# Antibody contacts on an archaeal biotin carboxylation domain, one mutation at a time

The target is a biotin carboxylation domain-containing protein from Archaea, and the sequence here may be one domain of it. The binder is an antibody Fv, a heavy-chain and a light-chain variable domain. Residues are numbered sequentially along each chain as shown.

Target sequence: MTITQEEVKIRGHAIEVRINAENPWTLEPSPGRVWECIWPGGQGVRIDSHIHTGYDVPASFDSLLAKIIIWAPTRNGAIKKMIATLDEVILTGLDTLIPLHKKILNEEDFRNKEITIKYLEEHPKLITRGV

Starting template: VH: QVQLTESGPGLVAPSQSLSITCTVSGFSLAKYIVHWVRQPPGKGLEWLVVIDAGSPAEYNSALKSRLSISKDNSKSQVFLKMNSLQTDDTAMYYCARIFSSGYWGQGTTLTVSS VL: DIELTQSPATLSVTPGDSVSLSCRASQSVNKNLHWYQQKSHESPRLLIKYASTLASGIPSRFSGSGSGTDFTLSINSVETEDFGMYFCQQNRSPPLTFGGGTKLEIK

Here is the predicted structure of the unmutated complex.
Amino acid sequence: MTITQEEVKIRGHAIEVRINAENPWTLEPSPGRVWECIWPGGQGVRIDSHIHTGYDVPASFDSLLAKIIIWAPTRNGAIKKMIATLDEVILTGLDTLIPLHKKILNEEDFRNKEITIKYLEEHPKLITRGV
Amino acid sequence: QVQLTESGPGLVAPSQSLSITCTVSGFSLAKYIVHWVRQPPGKGLEWLVVIDAGSPAEYNSALKSRLSISKDNSKSQVFLKMNSLQTDDTAMYYCARIFSSGYWGQGTTLTVSS
Amino acid sequence: DIELTQSPATLSVTPGDSVSLSCRASQSVNKNLHWYQQKSHESPRLLIKYASTLASGIPSRFSGSGSGTDFTLSINSVETEDFGMYFCQQNRSPPLTFGGGTKLEIK
Repeated sequence: MTITQEEVKIRGHAIEVRINAENPWTLEPSPGRVWECIWPGGQGVRIDSHIHTGYDVPASFDSLLAKIIIWAPTRNGAIKKMIATLDEVILTGLDTLIPLHKKILNEEDFRNKEITIKYLEEHPKLITRGV
Repeated sequence: QVQLTESGPGLVAPSQSLSITCTVSGFSLAKYIVHWVRQPPGKGLEWLVVIDAGSPAEYNSALKSRLSISKDNSKSQVFLKMNSLQTDDTAMYYCARIFSSGYWGQGTTLTVSS
Repeated sequence: DIELTQSPATLSVTPGDSVSLSCRASQSVNKNLHWYQQKSHESPRLLIKYASTLASGIPSRFSGSGSGTDFTLSINSVETEDFGMYFCQQNRSPPLTFGGGTKLEIK
């Protein structure tokens, strides 16, 4: 038995965060050498990045290192999967915005009025600084 | 709980070789790099070598000809070897995970003496 | 290699004094400069990371400043447990290098 294209629906929620080389509390650029760089994987996890161990991040106005894109069937599932994915990133030798992203996702998911996944998708700058 | 523990021979004669082991727990050697650093008595810290999760080791160039490093991920162990020991290699030897949070072992003393 | 020069070599102070320790790099390390404390018979303990960020569990009387080549560790109102050695360390480029240290001792 085959499933037609009309019977297949794409369902879920997507979240994108931008990982910048910046101090997560002052937002100042953090140029330097990447000493460790290991990206997590898994179903519904996409990572677009140009950096690697030994990469020299220049002093620049835009310090984007990577984009992490998470897909999950539910809003809460996407948020939890993003937090877990960010916990698994190993990126050292300089400051990044990862701690800030984790703080924002945890506080909004658990303490405040519900914010939809679509809102986060439409306003990615609320999670990341820069691009 | 991240922990690093060094073990070594304590006393070695000149011209012989050092072999010390760093045993780690609370993290994976497949994911995190480990550094070796030594400290002569009453002196400062000297970086020796780092073993990377997936890249070749990087050595202090002044000591590179005498150093080798390896690891066994399944045993959670990093191995440092140094040949042609001299009395000025007498020091406390540390293994450390320097980045992020600065995890250091307690160190193991090496004395190179006739 | 990037050399780190610490001054003074020794600081003799009374508890309650405020002090500043200097670290100068032979070339720019941007903010990739860290401060460690080492007490007798102990491993180094991270105090300040990336020039100015206080490490977890470190008292707020410690602070760091600087960028590029000139860096300062400040201790506001030294306590008796603060006596010991202080090292700076850079990770801008390999090899990792440490300063020669400043000994903070009781007057």

Every structure and every ranking below comes from computation, not from an experiment, and may be mistaken.

## The site and the starting contacts

The site is a set of target strands carrying Gly32, Arg33, Trp35, Glu36, Cys37, Ile38, Asp56, Ile90 and Thr92, edged by loops with Asn23, Glu28, Pro31, Thr53, Ala59, Gly93, Leu94 and Asp95. It offers a large aromatic surface at Trp35, a greasy patch at Ile90, and charges of both signs around them.

In the starting model, heavy-chain Ile33, His35 and Phe99 pack against target Trp35, as do light-chain Pro94 and Leu96. Heavy-chain Tyr32 rests on Ile90. Salt bridges join heavy-chain Glu58 to target Arg33, light-chain Lys31 to Glu28, and light-chain Arg92 to Asp56. Light-chain Tyr50 covers the Gly93 to Asp95 loop.

## CDR-H3, CDR-H2 and the facing light-chain loops

The first candidate pairs heavy-chain F99V with light-chain S93V. It ranks level with the template, which stays in place. Phe99, in CDR-H3, packs on target Trp35, Thr92 and Gly93; the smaller Val99 keeps the first two and loses Gly93. Light-chain Ser93, in CDR-L3, only grazes Trp35, and Val93 has no lasting contact. Light-chain Asn91 also loses its side-chain hydrogen bond to the Gly93 backbone, while heavy-chain Tyr32 gains packing on Glu36. The likely reading is that Val is still greasy enough for Trp35.

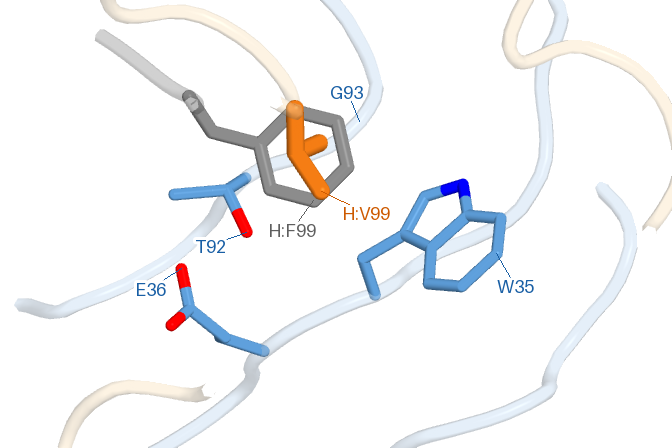
Heavy-chain F99V, with the old side chain in gray, the new one in orange and target residues Trp35, Glu36, Thr92 and Gly93 in blue. In every panel, a dashed line is a polar contact in that particular model; the text goes by what most predictions agree on, which may be fewer bonds.

The next candidate carries heavy-chain E58T and light-chain N32Q. The calculation disfavors it, and the template is kept. In CDR-H2, Glu58 forms a salt bridge with target Arg33; uncharged Thr58 cannot, and makes no lasting contact. In CDR-L1, the Asn32 side chain hydrogen-bonds to the Pro31 backbone, whereas Gln32 reaches the backbones of Arg33 and Gly93 and packs on Gly32. The lost charge pair is a plausible cause, but the two mutations are not separated.

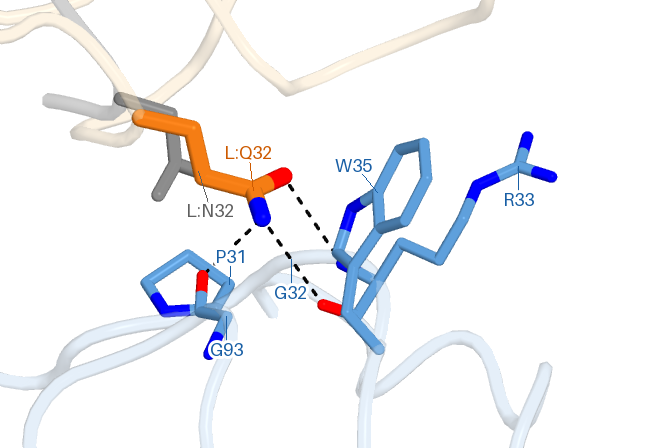
Light-chain N32Q beside target residues Pro31, Gly32, Arg33, Trp35 and Gly93.

## The CDR-H1 center and the CDR-L3 edge

Heavy-chain I33S changes the middle of CDR-H1. This candidate ranks higher and becomes the template. Ile33 packs on target Trp35 and Glu36 and makes a backbone hydrogen bond to Glu36. Ser33 keeps that backbone bond and the Glu36 packing, gives up Trp35, and adds a side-chain hydrogen bond with Glu36. Light-chain Asn91 now packs on Trp35 as well. A small polar side chain probably suits an acidic neighbor better than a greasy one does.

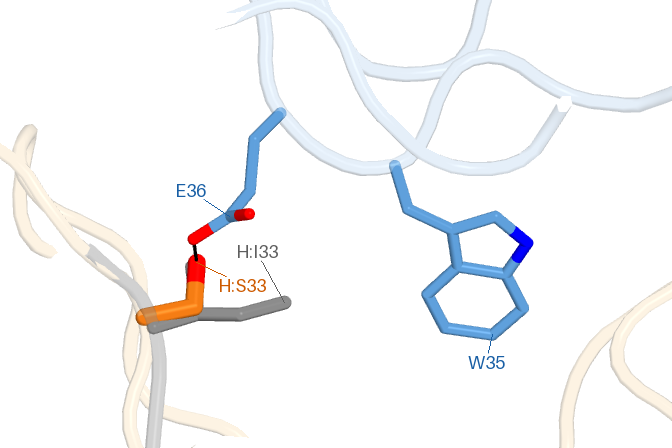
Heavy-chain I33S, with target residues Trp35 and Glu36.

Light-chain S93D puts a negative charge into CDR-L3. Its predicted binding is essentially unchanged, so the template stands. Ser93 makes only a slight contact with target Trp35, while Asp93 sits near Asp56, which has the same charge. That should be unfavorable on paper, and the contacts do not show why it costs nothing here.

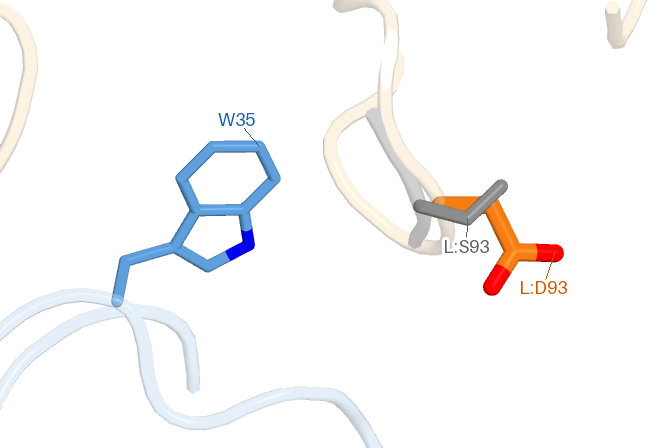
Light-chain S93D near target residue Trp35.

Light-chain L96M, also in CDR-L3, is another candidate the calculation cannot tell from the template, which is retained. Leu96 packs on target Trp35 and so does Met96, while heavy-chain His35 gains packing on the same residue. Both side chains are greasy and similar in size, which probably explains the tie.

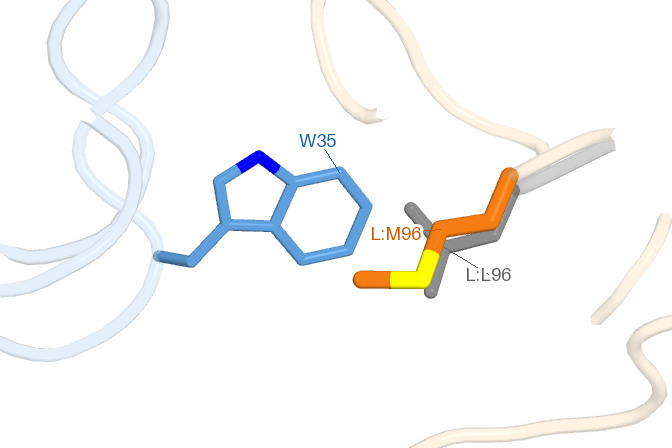
Light-chain L96M against target residue Trp35.

## CDR-H2 and the base of the light-chain loops

Heavy-chain D52W places a large aromatic in CDR-H2. The candidate is predicted to bind much more weakly, and the template is not replaced. Asp52 only brushes target Trp35 and Thr53. Trp52 packs on Trp35 and Glu36, but the whole binder shifts: heavy-chain Ala53 and Gly54 gain backbone hydrogen bonds to Glu36, while Lys31 and Tyr32 leave Ile90 and Ser33 loses its backbone bond to Glu36. Trp is probably too big for this spot without displacing CDR-H1.

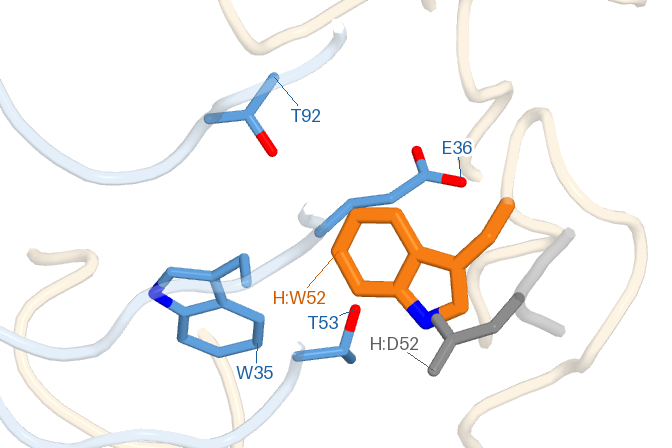
Heavy-chain D52W, with target residues Trp35, Glu36, Thr53 and Thr92.

The following candidate joins light-chain T53S, in CDR-L2, with light-chain L96P, in CDR-L3. It falls far below the template, which carries on. Thr53 touches target Asn23 only lightly, and Leu96 packs on Trp35. With both mutations the model no longer settles on a reliable placement, so there are no new contacts to interpret, and the drop cannot be assigned to either mutation.

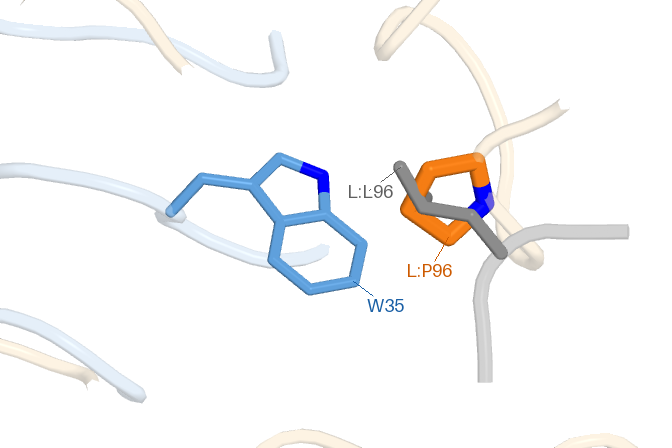
Light-chain L96P, with target residue Trp35.

## CDR-H1 and the light-chain center

Heavy-chain Y32L, in CDR-H1, leaves the ranking about where it was, and the template remains. Tyr32 packs on target Ile90, and Leu32 does too. Around it, heavy-chain His35 gains packing on Trp35 and Arg97 gains a salt bridge with Glu36, while light-chain Asn91 loses its packing on Trp35. The Ile90 contact seems to need a greasy surface more than an aromatic ring.

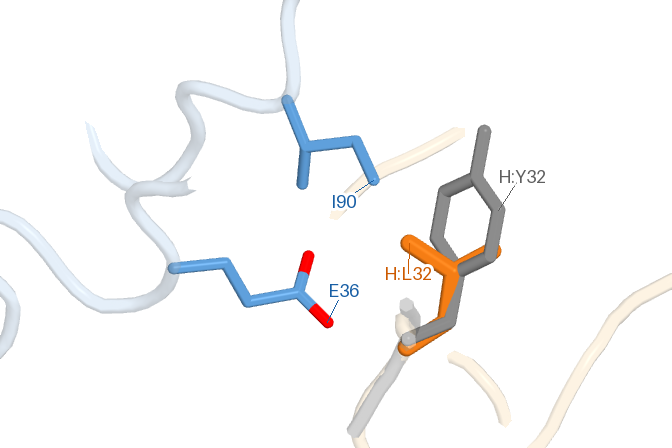
Heavy-chain Y32L, with target residues Glu36 and Ile90.

Light-chain N91L and S93T change two neighbors in CDR-L3. Together they are predicted to weaken binding severely, so they are not carried forward. Asn91 makes a backbone hydrogen bond to target Trp35, packs on it, and reaches the Gly93 backbone through its side chain. Leu91 keeps only the backbone bond, and Thr93 has no lasting contact. The binder also shifts, with heavy-chain Lys31 and Tyr32 packing on Ile38 and Ser33 losing its side-chain bond with Glu36. Nonpolar Leu cannot replace the Gly93 bond, but the first candidate lost that bond without penalty, so it is not the full explanation.

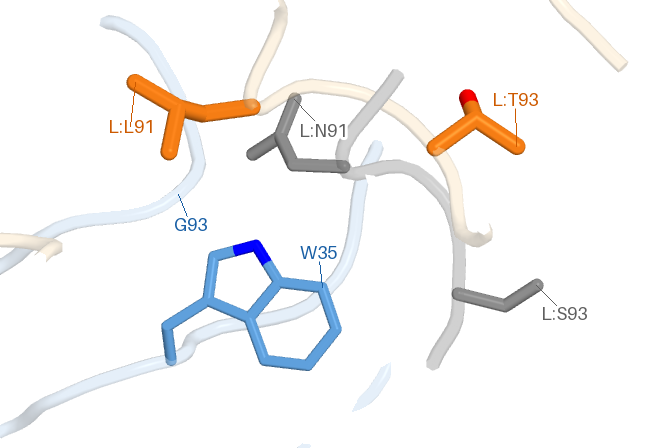
Light-chain N91L and S93T, with target residues Trp35 and Gly93.

Light-chain P94A trims the tip of CDR-L3. The candidate ranks on a par with the template, which is unchanged. Pro94 packs on target Arg33 and Trp35; the smaller Ala94 just grazes both, and light-chain Asn91 loses its Trp35 packing. These losses would suggest a penalty, and the contacts do not explain why none appears.

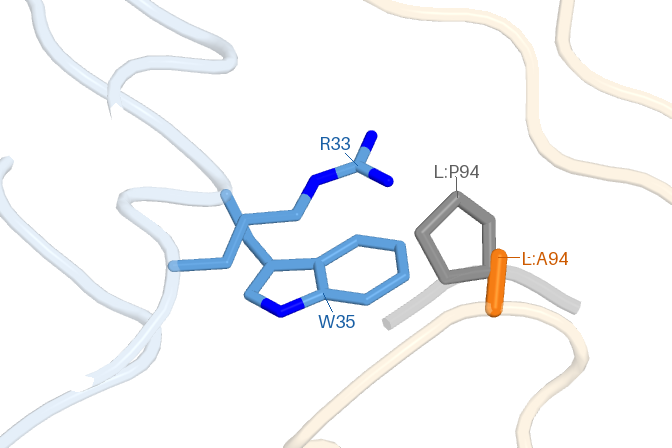
Light-chain P94A, with target residues Arg33 and Trp35.

Light-chain N32H returns to the CDR-L1 position already tried as Gln. It ranks far lower, and the template holds. Asn32 hydrogen-bonds through its side chain to the target Pro31 backbone. His32 instead packs on Gly93 and Leu94 and hydrogen-bonds with Asp95, but the binder moves. Heavy-chain Lys31 and Tyr32 leave Ile90, and Ser33 loses its backbone bond to Glu36. The larger side chain probably does not fit in the original placement.

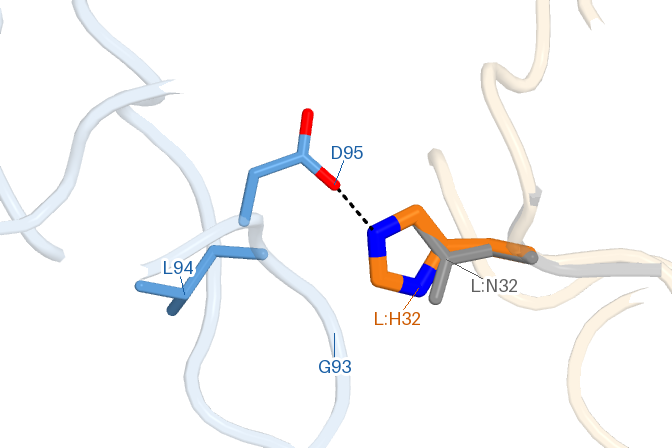
Light-chain N32H, with the old binder laid onto the new pose and target residues Gly93, Leu94 and Asp95.

## CDR-L2, CDR-L1 and the Gly93 to Asp95 loop

Heavy-chain Y32R is tried with light-chain Y50D. The pair is disfavored by the calculation, leaving the template as it was. Arg32 still packs on target Ile90 and gains a salt bridge with Glu36. In CDR-L2, Tyr50 packs on Gly93, Leu94 and Asp95 and hydrogen-bonds through its side chain to the backbones of Gly93 and Leu94. Asp50 loses all of this and sits near Asp95. Like charges there are a reasonable suspect, though the pair does not isolate them.

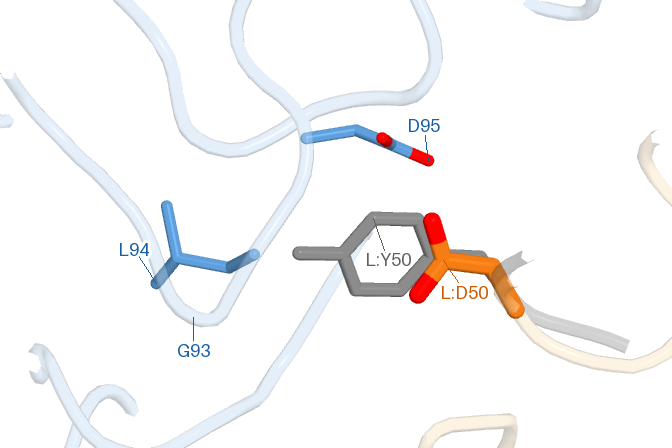
Light-chain Y50D, with target residues Gly93, Leu94 and Asp95.

Heavy-chain G54N, in CDR-H2, and light-chain N30Y, in CDR-L1, come next. Together they are predicted to strengthen binding, and this candidate is the new template. Gly54 has no lasting contact, and Asn54 only skims target Cys37 and Ile38. Asn30 packs on Pro31, and Tyr30 packs on both Pro31 and Ala59. Heavy-chain His35 gains packing on Trp35, while light-chain Arg92 loses its packing on Gly32. The broader aromatic contact is the more visible gain, but the credit remains shared.

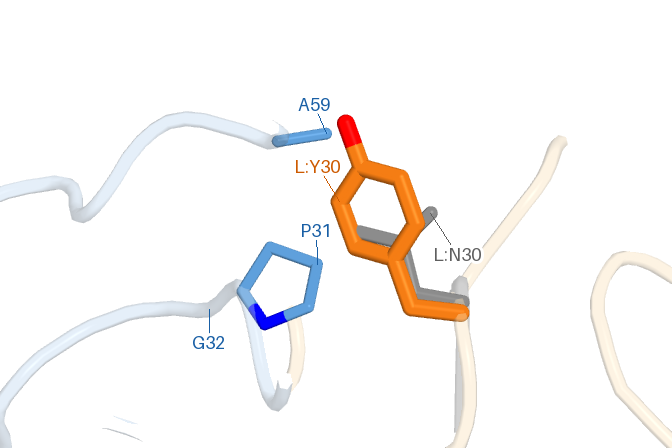
Light-chain N30Y, with target residues Pro31, Gly32 and Ala59.

Light-chain Y50W keeps an aromatic in CDR-L2. It ranks lower, so the template is kept. Trp50 still packs on target Gly93, Leu94 and Asp95 but loses Tyr50's hydrogen bonds to the Gly93 and Leu94 backbones. Light-chain Lys31 loses its salt bridge with Glu28 and Asn91 its packing on Trp35, while heavy-chain Asp52 gains a hydrogen bond with Thr53 and light-chain Arg92 packs on Gly32. The extra bulk of Trp may be what disturbs the neighbors.

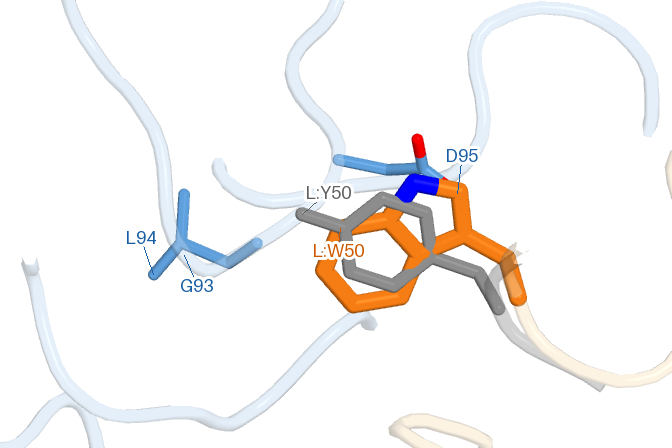
Light-chain Y50W, with target residues Gly93, Leu94 and Asp95.

Light-chain Y50H tests a smaller ring at the same position. Here the computed ranking barely moves, and the template stays. His50 packs on target Leu94 and Asp95 but loses Gly93 and both backbone hydrogen bonds, and heavy-chain Phe99 also loses Gly93. Since Trp50 lost the same bonds and ranks lower, those bonds alone do not decide the outcome; size may matter more.

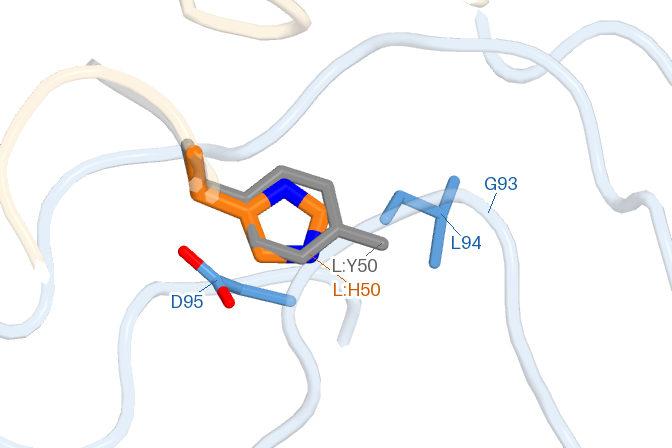
Light-chain Y50H, with target residues Gly93, Leu94 and Asp95.

## CDR-H2 and CDR-H1 again

Heavy-chain D52E lengthens the acid in CDR-H2. It makes no real difference to the ranking, and the template continues. Asp52 lightly touches target Trp35, Glu36 and Thr53; Glu52 lightly touches Trp35 and Thr53. The charge is the same and the size similar, so a tie is unsurprising.

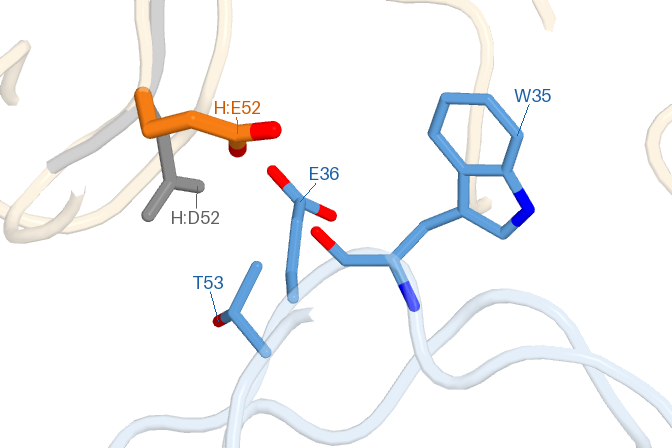
Heavy-chain D52E, with target residues Trp35, Glu36 and Thr53.

Heavy-chain S33V and light-chain P94V are combined in another candidate. It is predicted to bind far more weakly, and the template is retained. Val33 keeps the backbone hydrogen bond to target Glu36 and the packing on it, but loses Ser33's side-chain bond. Val94 packs on Trp35 but no longer on Arg33. Light-chain Asn91 loses both its backbone bond to Trp35 and its packing there, and heavy-chain Ser55 loses Thr53. Removing the polar group beside Glu36 probably hurts, but its share cannot be separated from that of P94V.

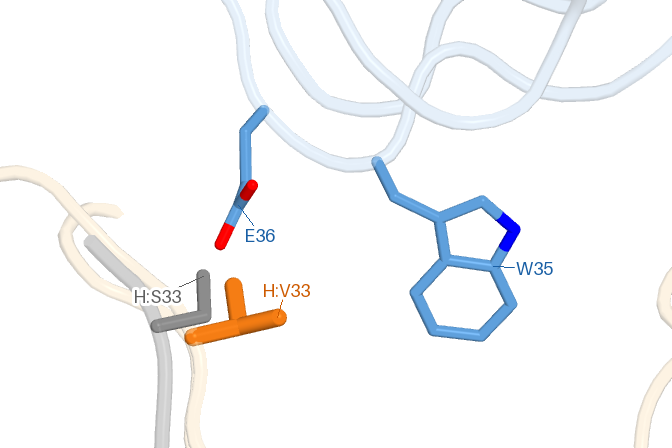
Heavy-chain S33V, with target residues Trp35 and Glu36.

## The resulting design

The best design overall is the current template: the starting antibody with heavy-chain I33S and G54N and light-chain N30Y. It ranks far above the start, and its predicted interface is modelled with confidence.

Final design: VH: QVQLTESGPGLVAPSQSLSITCTVSGFSLAKYSVHWVRQPPGKGLEWLVVIDANSPAEYNSALKSRLSISKDNSKSQVFLKMNSLQTDDTAMYYCARIFSSGYWGQGTTLTVSS VL: DIELTQSPATLSVTPGDSVSLSCRASQSVYKNLHWYQQKSHESPRLLIKYASTLASGIPSRFSGSGSGTDFTLSINSVETEDFGMYFCQQNRSPPLTFGGGTKLEIK

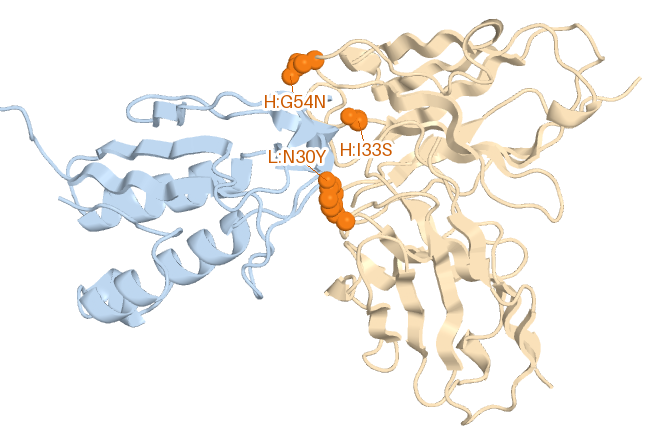
The whole final complex, with the target in pale blue, the binder in pale orange and the side chains that differ from the start as orange spheres.

## What this target wants from a binder

The predictions favor a small polar residue at heavy-chain 33, where Ser bonds with target Glu36. Ile ranks lower there, and Val does too, although Val was tried only alongside P94V. Heavy-chain 32 needs something that covers Ile90, and Leu serves as well as Tyr. Around Trp35, greasy side chains suit heavy-chain 99 and light-chain 96, where Val (tested with S93V) and Met hold level.

Keeping the charge pairs is sensible: heavy-chain Glu58 with Arg33, light-chain Lys31 with Glu28, and light-chain Arg92 with Asp56. Only the first was mutated, and then together with N32Q. At light-chain 30, a Tyr that spans Pro31 and Ala59 looks useful, though it arrived with G54N.

Size is the main thing to watch. Light-chain 32 is best left as Asn, since His ranks far lower and Gln also falls, though in a pair. Heavy-chain 52 accepts Asp or Glu but not Trp. Light-chain 50 takes Tyr or His better than Trp, and an acid near Asp95 looks risky. Light-chain Asn91 is worth keeping, though its replacement was tested only with S93T. Light-chain 93 and 94 are more forgiving, since S93D and P94A each hold level on their own.